Side-chain swaps in a nanobody against orotate phosphoribosyltransferase

The surface this nanobody covered on cyanobacterial orotate phosphoribosyltransferase was made up of parts of two helices, the neighbouring loops and a little strand. It offered acidic side chains, some hydrophobic ones, and several glycines that left the backbone accessible. All the structures and binding outcomes here came from computational prediction, and none was measured.

Target sequence: MQASGAVFNYYVDLRQIISDPNLFHRVLHSYGALLEGLDFDRIAGIPYGSLPTATGLSLALHKPLIYPRKEVKAHGARRLIEGDFNDGDRVVVVDDILITGGSVLEGISKLESSGLVVEDVVVFIDHGGQRDRRARERLQGAGYRVHAVLDIETITRTLVAAGRLTAEQAAVLA

Starting nanobody (VHH, 113 residues): DVQLQASGGGSVQAGGSLRLSCVASQNISSLINMGWYRQVPGSQRERVALIHGGRTHYAGSVEGRFTISRDNAKNSIYLQMNNLKPEDSAVYYCRAKKDDVYWGQGTQVTVSS

Folding the sequences together gives this model.
Amino acid sequence: MQASGAVFNYYVDLRQIISDPNLFHRVLHSYGALLEGLDFDRIAGIPYGSLPTATGLSLALHKPLIYPRKEVKAHGARRLIEGDFNDGDRVVVVDDILITGGSVLEGISKLESSGLVVEDVVVFIDHGGQRDRRARERLQGAGYRVHAVLDIETITRTLVAAGRLTAEQAAVLA
Amino acid sequence: DVQLQASGGGSVQAGGSLRLSCVASQNISSLINMGWYRQVPGSQRERVALIHGGRTHYAGSVEGRFTISRDNAKNSIYLQMNNLKPEDSAVYYCRAKKDDVYWGQGTQVTVSS
């Protein structure tokens, strides 16, 4: 499992996704399919890795973009969040890889303390977390729903088909 | 820590009403995020109703039938459930969020057709 996790991290570098416009477009389409079934007013990206993806989704779905600031000063609720919003707006939280859930929960706390309402978290990869608590269970236990585009098995099959992994590397992940 | 005690579940026929109560161990006037959730076996817990910053929010499936309210003097929140349907059958949980999330014990609601 550790070897599988290490190879996974090597071959699923989210910076590589955003640097390949064709792949990025396909990734955004896959997120969009998940978001289509959700009822929300705004998209919030978890900084900083997910902000390119959240921006692409905002434009593709015509939904306003906001994000919780990574570092904040102890002033005013609106200083926690970048972008415009109204009190009570429903927000879907977007992140790239769900491993521990810590950055997502921290971002949610900033959003909620600013008067926003969060129910759904949408990620590209639910890594499955090999801790004694998976990030999905952590978020669900806090009262949030979790949606993921891909699991690790689907990713490795796709990468082998695209020539980005060898069969030997994929077998290590299996 | 905030401890929550949920009660008021039971069995009713479709079209009936129930009122759930959730009593907190501490003064709730400072808690801006309190709500009711429900869960059927095999599904994720779903939010039914929320009081957040003085505003109320409801799941689409219960809007117009359920009402969440709070009584700070009694350290309580309530869920009035009217025109109950069999699909409302679930274990209902109250939740409070401050820095951490606190859950009440579940109370079973069963609606028979």

Numbering runs sequentially along each chain and follows no antibody scheme. At the start, the binder's CDR2 lay against target D87, G88, E112 and G115 to V117, while its CDR3 reached target E112, A142 and Y144. The binder's framework took part too, through Y37, Q44, R47 and W103.

1. The first candidate was H52G, in CDR2. The histidine had hydrogen-bonded to the backbone of target E112 and L116 and rested against E112 and G115. With H52G in place, the target was predicted to be engaged far worse than by the starting design. No reliable pose emerged, plausibly because removing the side chain left a gap against the target loop and made CDR2 floppier.

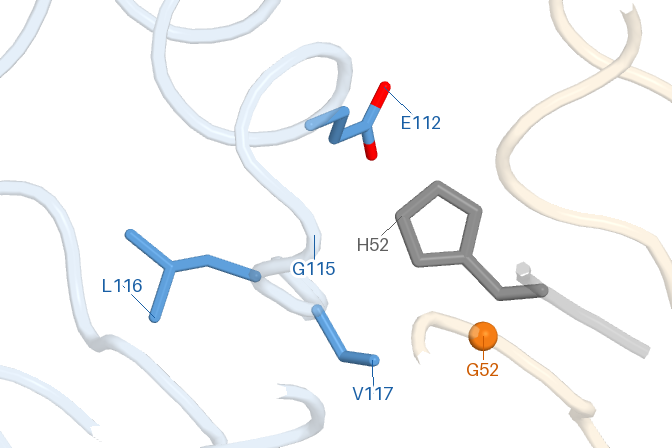
H52G near target E112, G115, L116 and V117, with the old side chain in gray, the new residue in orange and the target's residues in blue. In every panel, a dashed line is a polar contact in that particular model; some don't hold up in repeat predictions, and the text doesn't count them.

2. R95N replaced a CDR3 arginine that hydrogen-bonded to target Y144 and the backbone of A142. This swap sharply weakened predicted affinity, and the binder could not be placed with confidence. Asparagine can donate hydrogen bonds, but it was probably too short to reach the same partners.

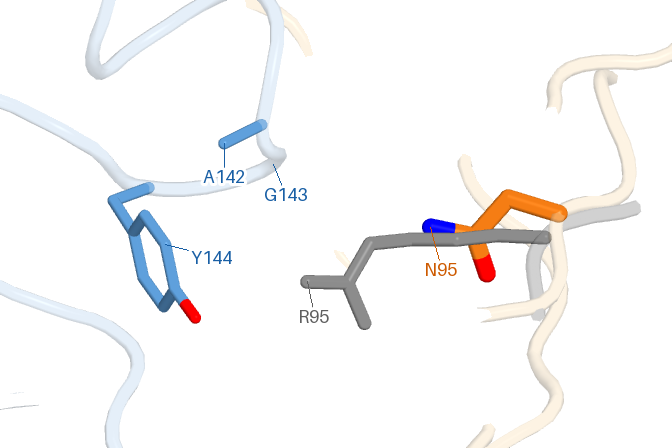
R95N beside target A142, G143 and Y144.

3. R95I put a branched hydrocarbon where the arginine had bonded to target A142 and Y144. When it went into the binder, computed affinity fell steeply. There was no dependable pose to inspect, but an isoleucine side chain cannot form hydrogen bonds, which likely mattered here.

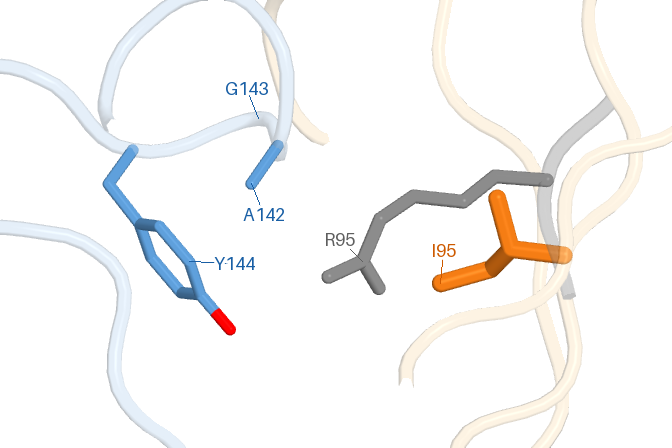
R95I with target A142, G143 and Y144.

4. R95K kept the positive charge of the arginine facing target A142 and Y144. With R95K in place, modelled binding was much weaker than for the starting design, and the pose was uncertain. Charge alone apparently did not suffice: lysine lacks the slightly longer reach of arginine and its flat guanidinium group, which can serve several acceptors at once.

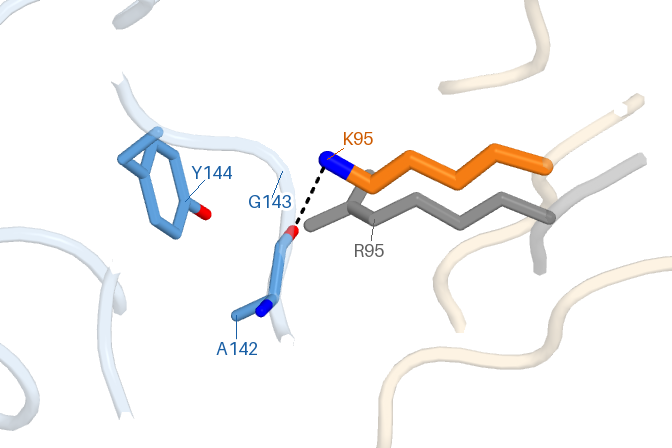
R95K next to target A142, G143 and Y144.

5. V101I added one carbon to a CDR3 valine that sat against target A142. With the isoleucine, predicted engagement of the target was far poorer than for the starting design. No convincing complex formed, which suggested there was little spare room around the valine.

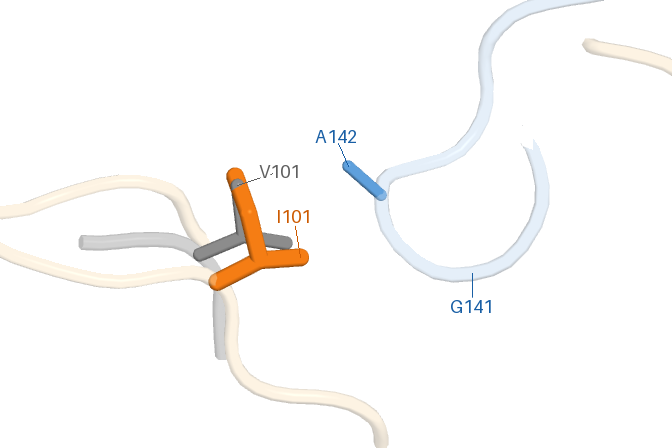
V101I near target G141 and A142.

6. V101M exchanged the same valine, the neighbour of target A142, for a longer, flexible side chain. It greatly weakened expected affinity and left the binding mode unresolved. Methionine may have been too long for a spot that a compact residue had filled.

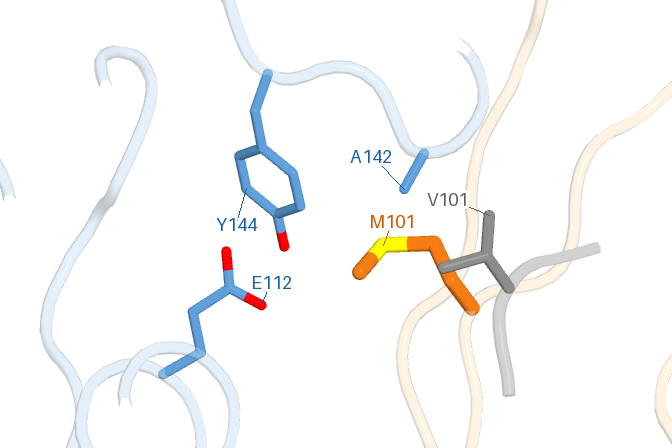
V101M with target E112, A142 and Y144.

7. H52R replaced the histidine that touched target E112, G115 and L116. When arginine went in, predicted affinity dropped far below that of the starting design, with no trustworthy pose. A positive charge looks attractive near a glutamate, but this long side chain probably fitted badly so close to the target's backbone.

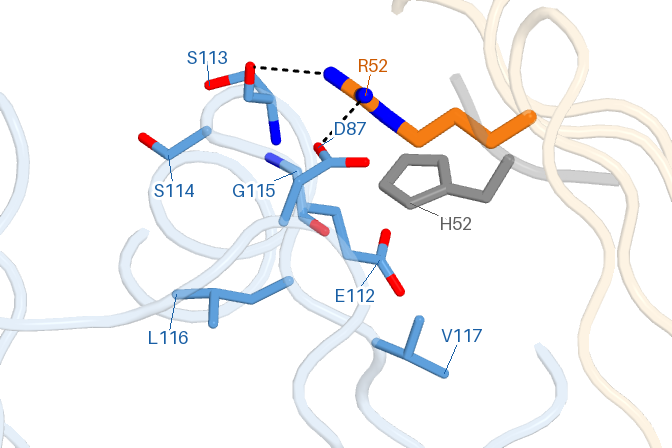
H52R among target D87 and E112 to V117.

8. R55N changed a CDR2 arginine that lay against target D87 and formed a salt bridge with it. With R55N in place, binding was predicted to be stronger than for the starting design, and the swap was carried forward. The asparagine hydrogen-bonded to target D87. A short polar residue may have held that contact at less cost than pinning down a long, flexible arginine.

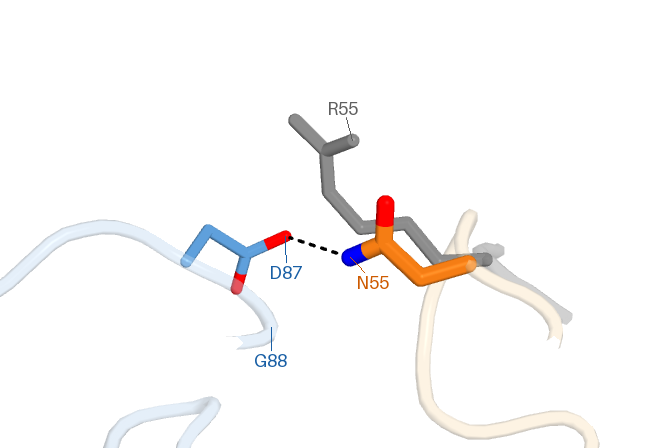
R55N beside target D87 and G88.

9. K97M, made on the R55N design, replaced a CDR3 lysine that hydrogen-bonded to target S109 and paired with the charge of E112. With methionine there, the target was engaged far worse in the prediction than by the best design so far. No pose was credible. Methionine has a similar shape but no charged amine, so the loss of those polar contacts was the likely cause.

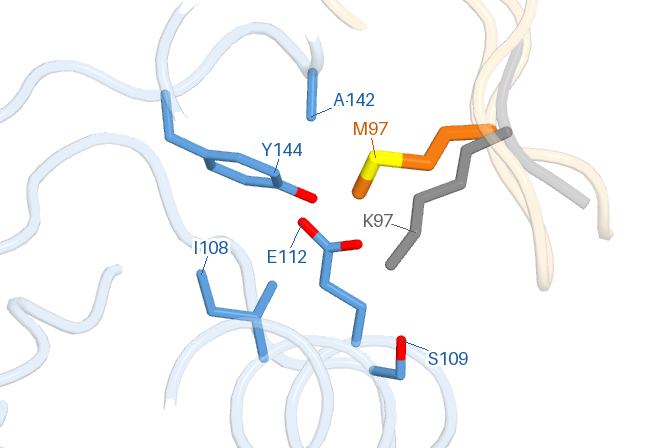
K97M laid onto the earlier design's pose, with target I108, S109, E112, A142 and Y144.

10. R95V removed the arginine that still bonded to target A142 and Y144. The swap severely weakened computed affinity and gave no settled placement. Like asparagine, isoleucine and lysine, valine presumably could not reproduce the hydrogen-bonding geometry of arginine.

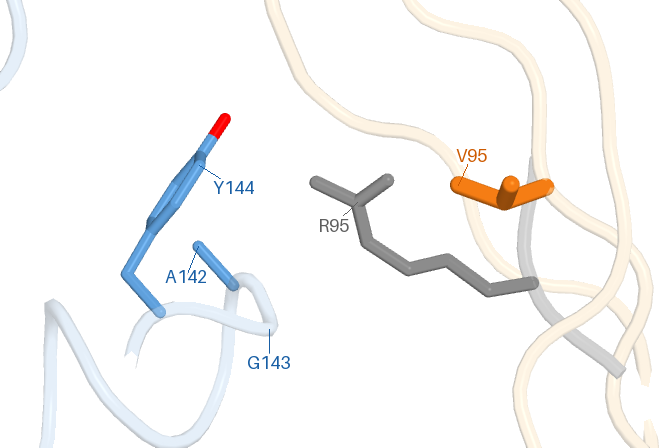
R95V facing target A142, G143 and Y144.

11. H52L replaced the histidine, which in the best design so far bonded to the backbone of target E112 and L116 and leaned on E112, G115 and V117. When leucine went into the binder, predicted affinity rose, and H52L was kept alongside R55N. The leucine nestled against target G115, L116 and V117. The histidine's hydrogen bonds were gone, but binder N33 gained one to target E112, and binder Y37 gained one to the backbone of target G143. Taken with the glycine and arginine results, this suggested that a well-fitting, medium-sized side chain mattered more here than polarity.

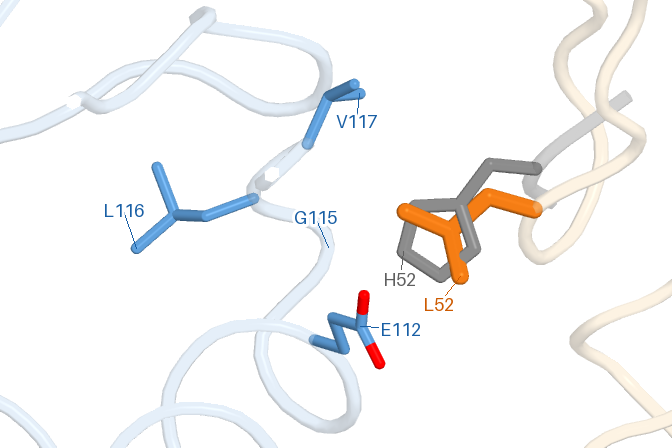
H52L against target E112, G115, L116 and V117.

12. N33R changed the CDR1 asparagine that now hydrogen-bonded to target E112. With N33R in place, modelled binding was far weaker than for the best design so far, and no reliable complex was found. Although a salt bridge was conceivable, arginine may have crowded a glutamate that was already within reach of binder K97.

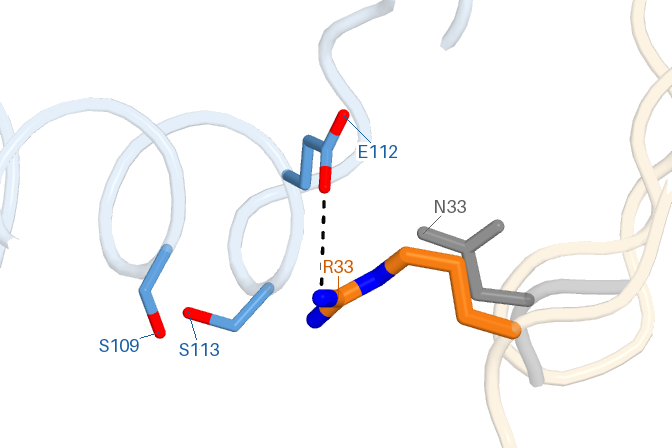
N33R near target S109, E112 and S113.

13. V101L put leucine in place of the valine contacting target A142. This candidate was predicted to engage the target much less well than the best design so far, and its pose was doubtful. Isoleucine, methionine and leucine are all hydrophobic and all larger than valine, so a size limit was the simplest reading.

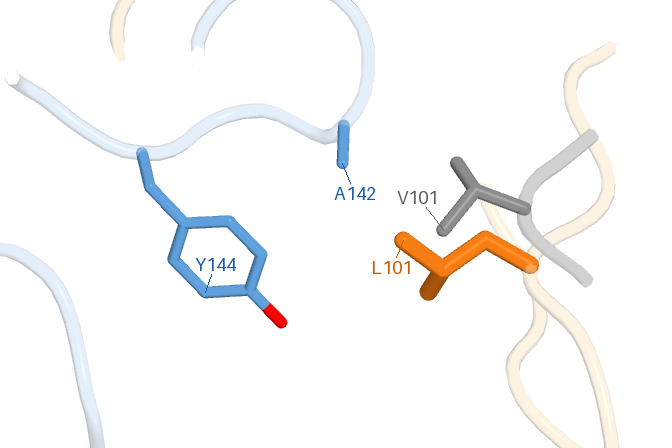
V101L beside target A142 and Y144.

14. N33S shortened the asparagine that bonded to target E112. The swap improved predicted affinity and joined H52L and R55N. The serine made no persistent contact with the target, but binder I32 now rested on target E112, while binder L52 lost its contact with target V117. A smaller residue perhaps let CDR1 settle closer, which would also fit the arginine result, though the contacts alone did not establish why.

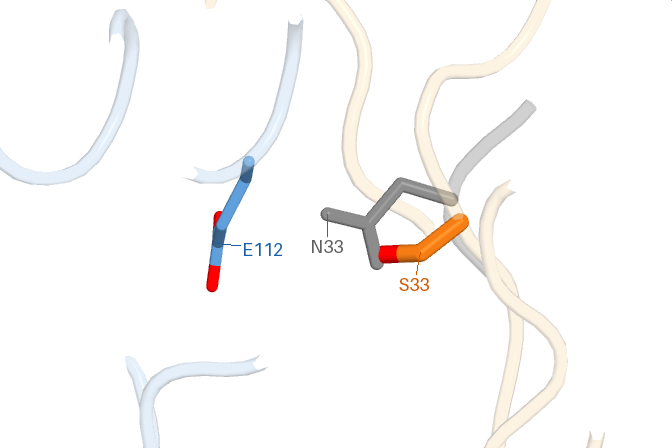
N33S with target E112.

15. H57E replaced a CDR2 histidine lying over target G88 and V117. When glutamate went in, expected affinity fell far below that of the best design so far. The binder took a different pose, in which E57 hydrogen-bonded to target H29 and touched target A33. Repulsion from target D87, along with the loss of the ring's packing, may have disfavored the original site.

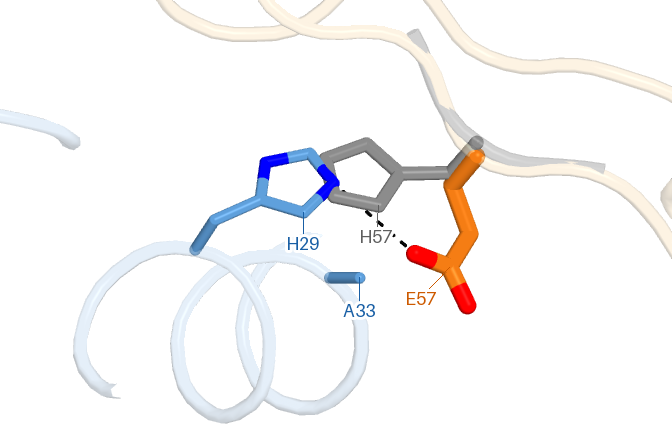
H57E with target H29 and A33, the old binder laid onto the new pose.

16. N55I exchanged the asparagine that hydrogen-bonded to target D87. With N55I in place, computed binding was much weaker than for the best design so far. Isoleucine still touched target D87 but could not bond to it, and binder K97 lost a hydrogen bond to target Y144. Covering a carboxylate with hydrocarbon was probably costly, whereas arginine and asparagine had each given it a polar partner.

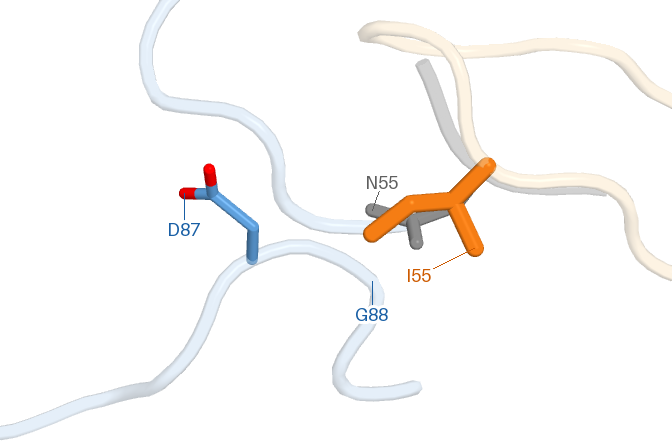
N55I next to target D87 and G88.

The best design overall was candidate 14, carrying N33S/H52L/R55N. It was predicted to bind far better than the starting nanobody, and its interface was modelled with confidence.

Final sequence: DVQLQASGGGSVQAGGSLRLSCVASQNISSLISMGWYRQVPGSQRERVALILGGNTHYAGSVEGRFTISRDNAKNSIYLQMNNLKPEDSAVYYCRAKKDDVYWGQGTQVTVSS

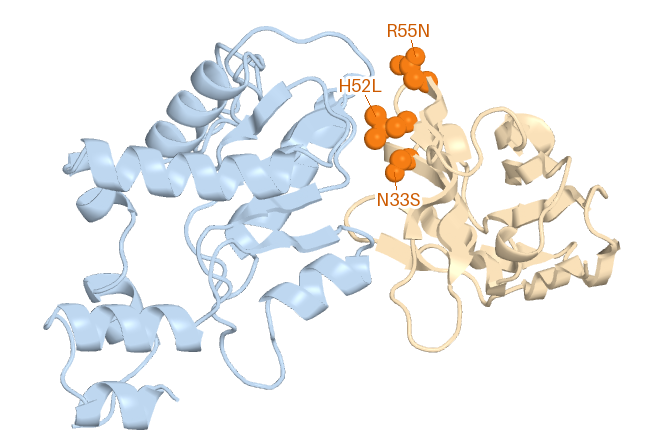
The whole final complex, with the target in pale blue, the binder in pale orange and the side chains that differ from the start as orange spheres.

For this target, the predictions favored leaving the CDR3 contacts intact. That meant arginine at binder position 95 for target Y144 and the A142 backbone, lysine at 97 for target S109, E112 and Y144, and a compact valine at 101 against target A142. In CDR2 they favored a medium-sized hydrophobic residue at 52 over target G115 and L116, a short polar one at 55 for target D87, and histidine at 57 over target G88 and V117. In CDR1 they preferred a small residue at 33, with binder I32 lying against target E112. Binder Y37, Q44, R47, L50 and W103 completed the interface, mostly with hydrogen bonds to the target's backbone as well as packing, but they were never varied, so their importance went untested.

The predictions argued against extra bulk at binder positions 33 and 101, glycine or arginine at 52, hydrophobic replacements at 55, 95 and 97, and an acid at 57. Despite the acidic residues on this surface, adding arginine did not help in either place it was tried. The modelled gains came from modestly sized, uncharged side chains that appeared to suit the local shape.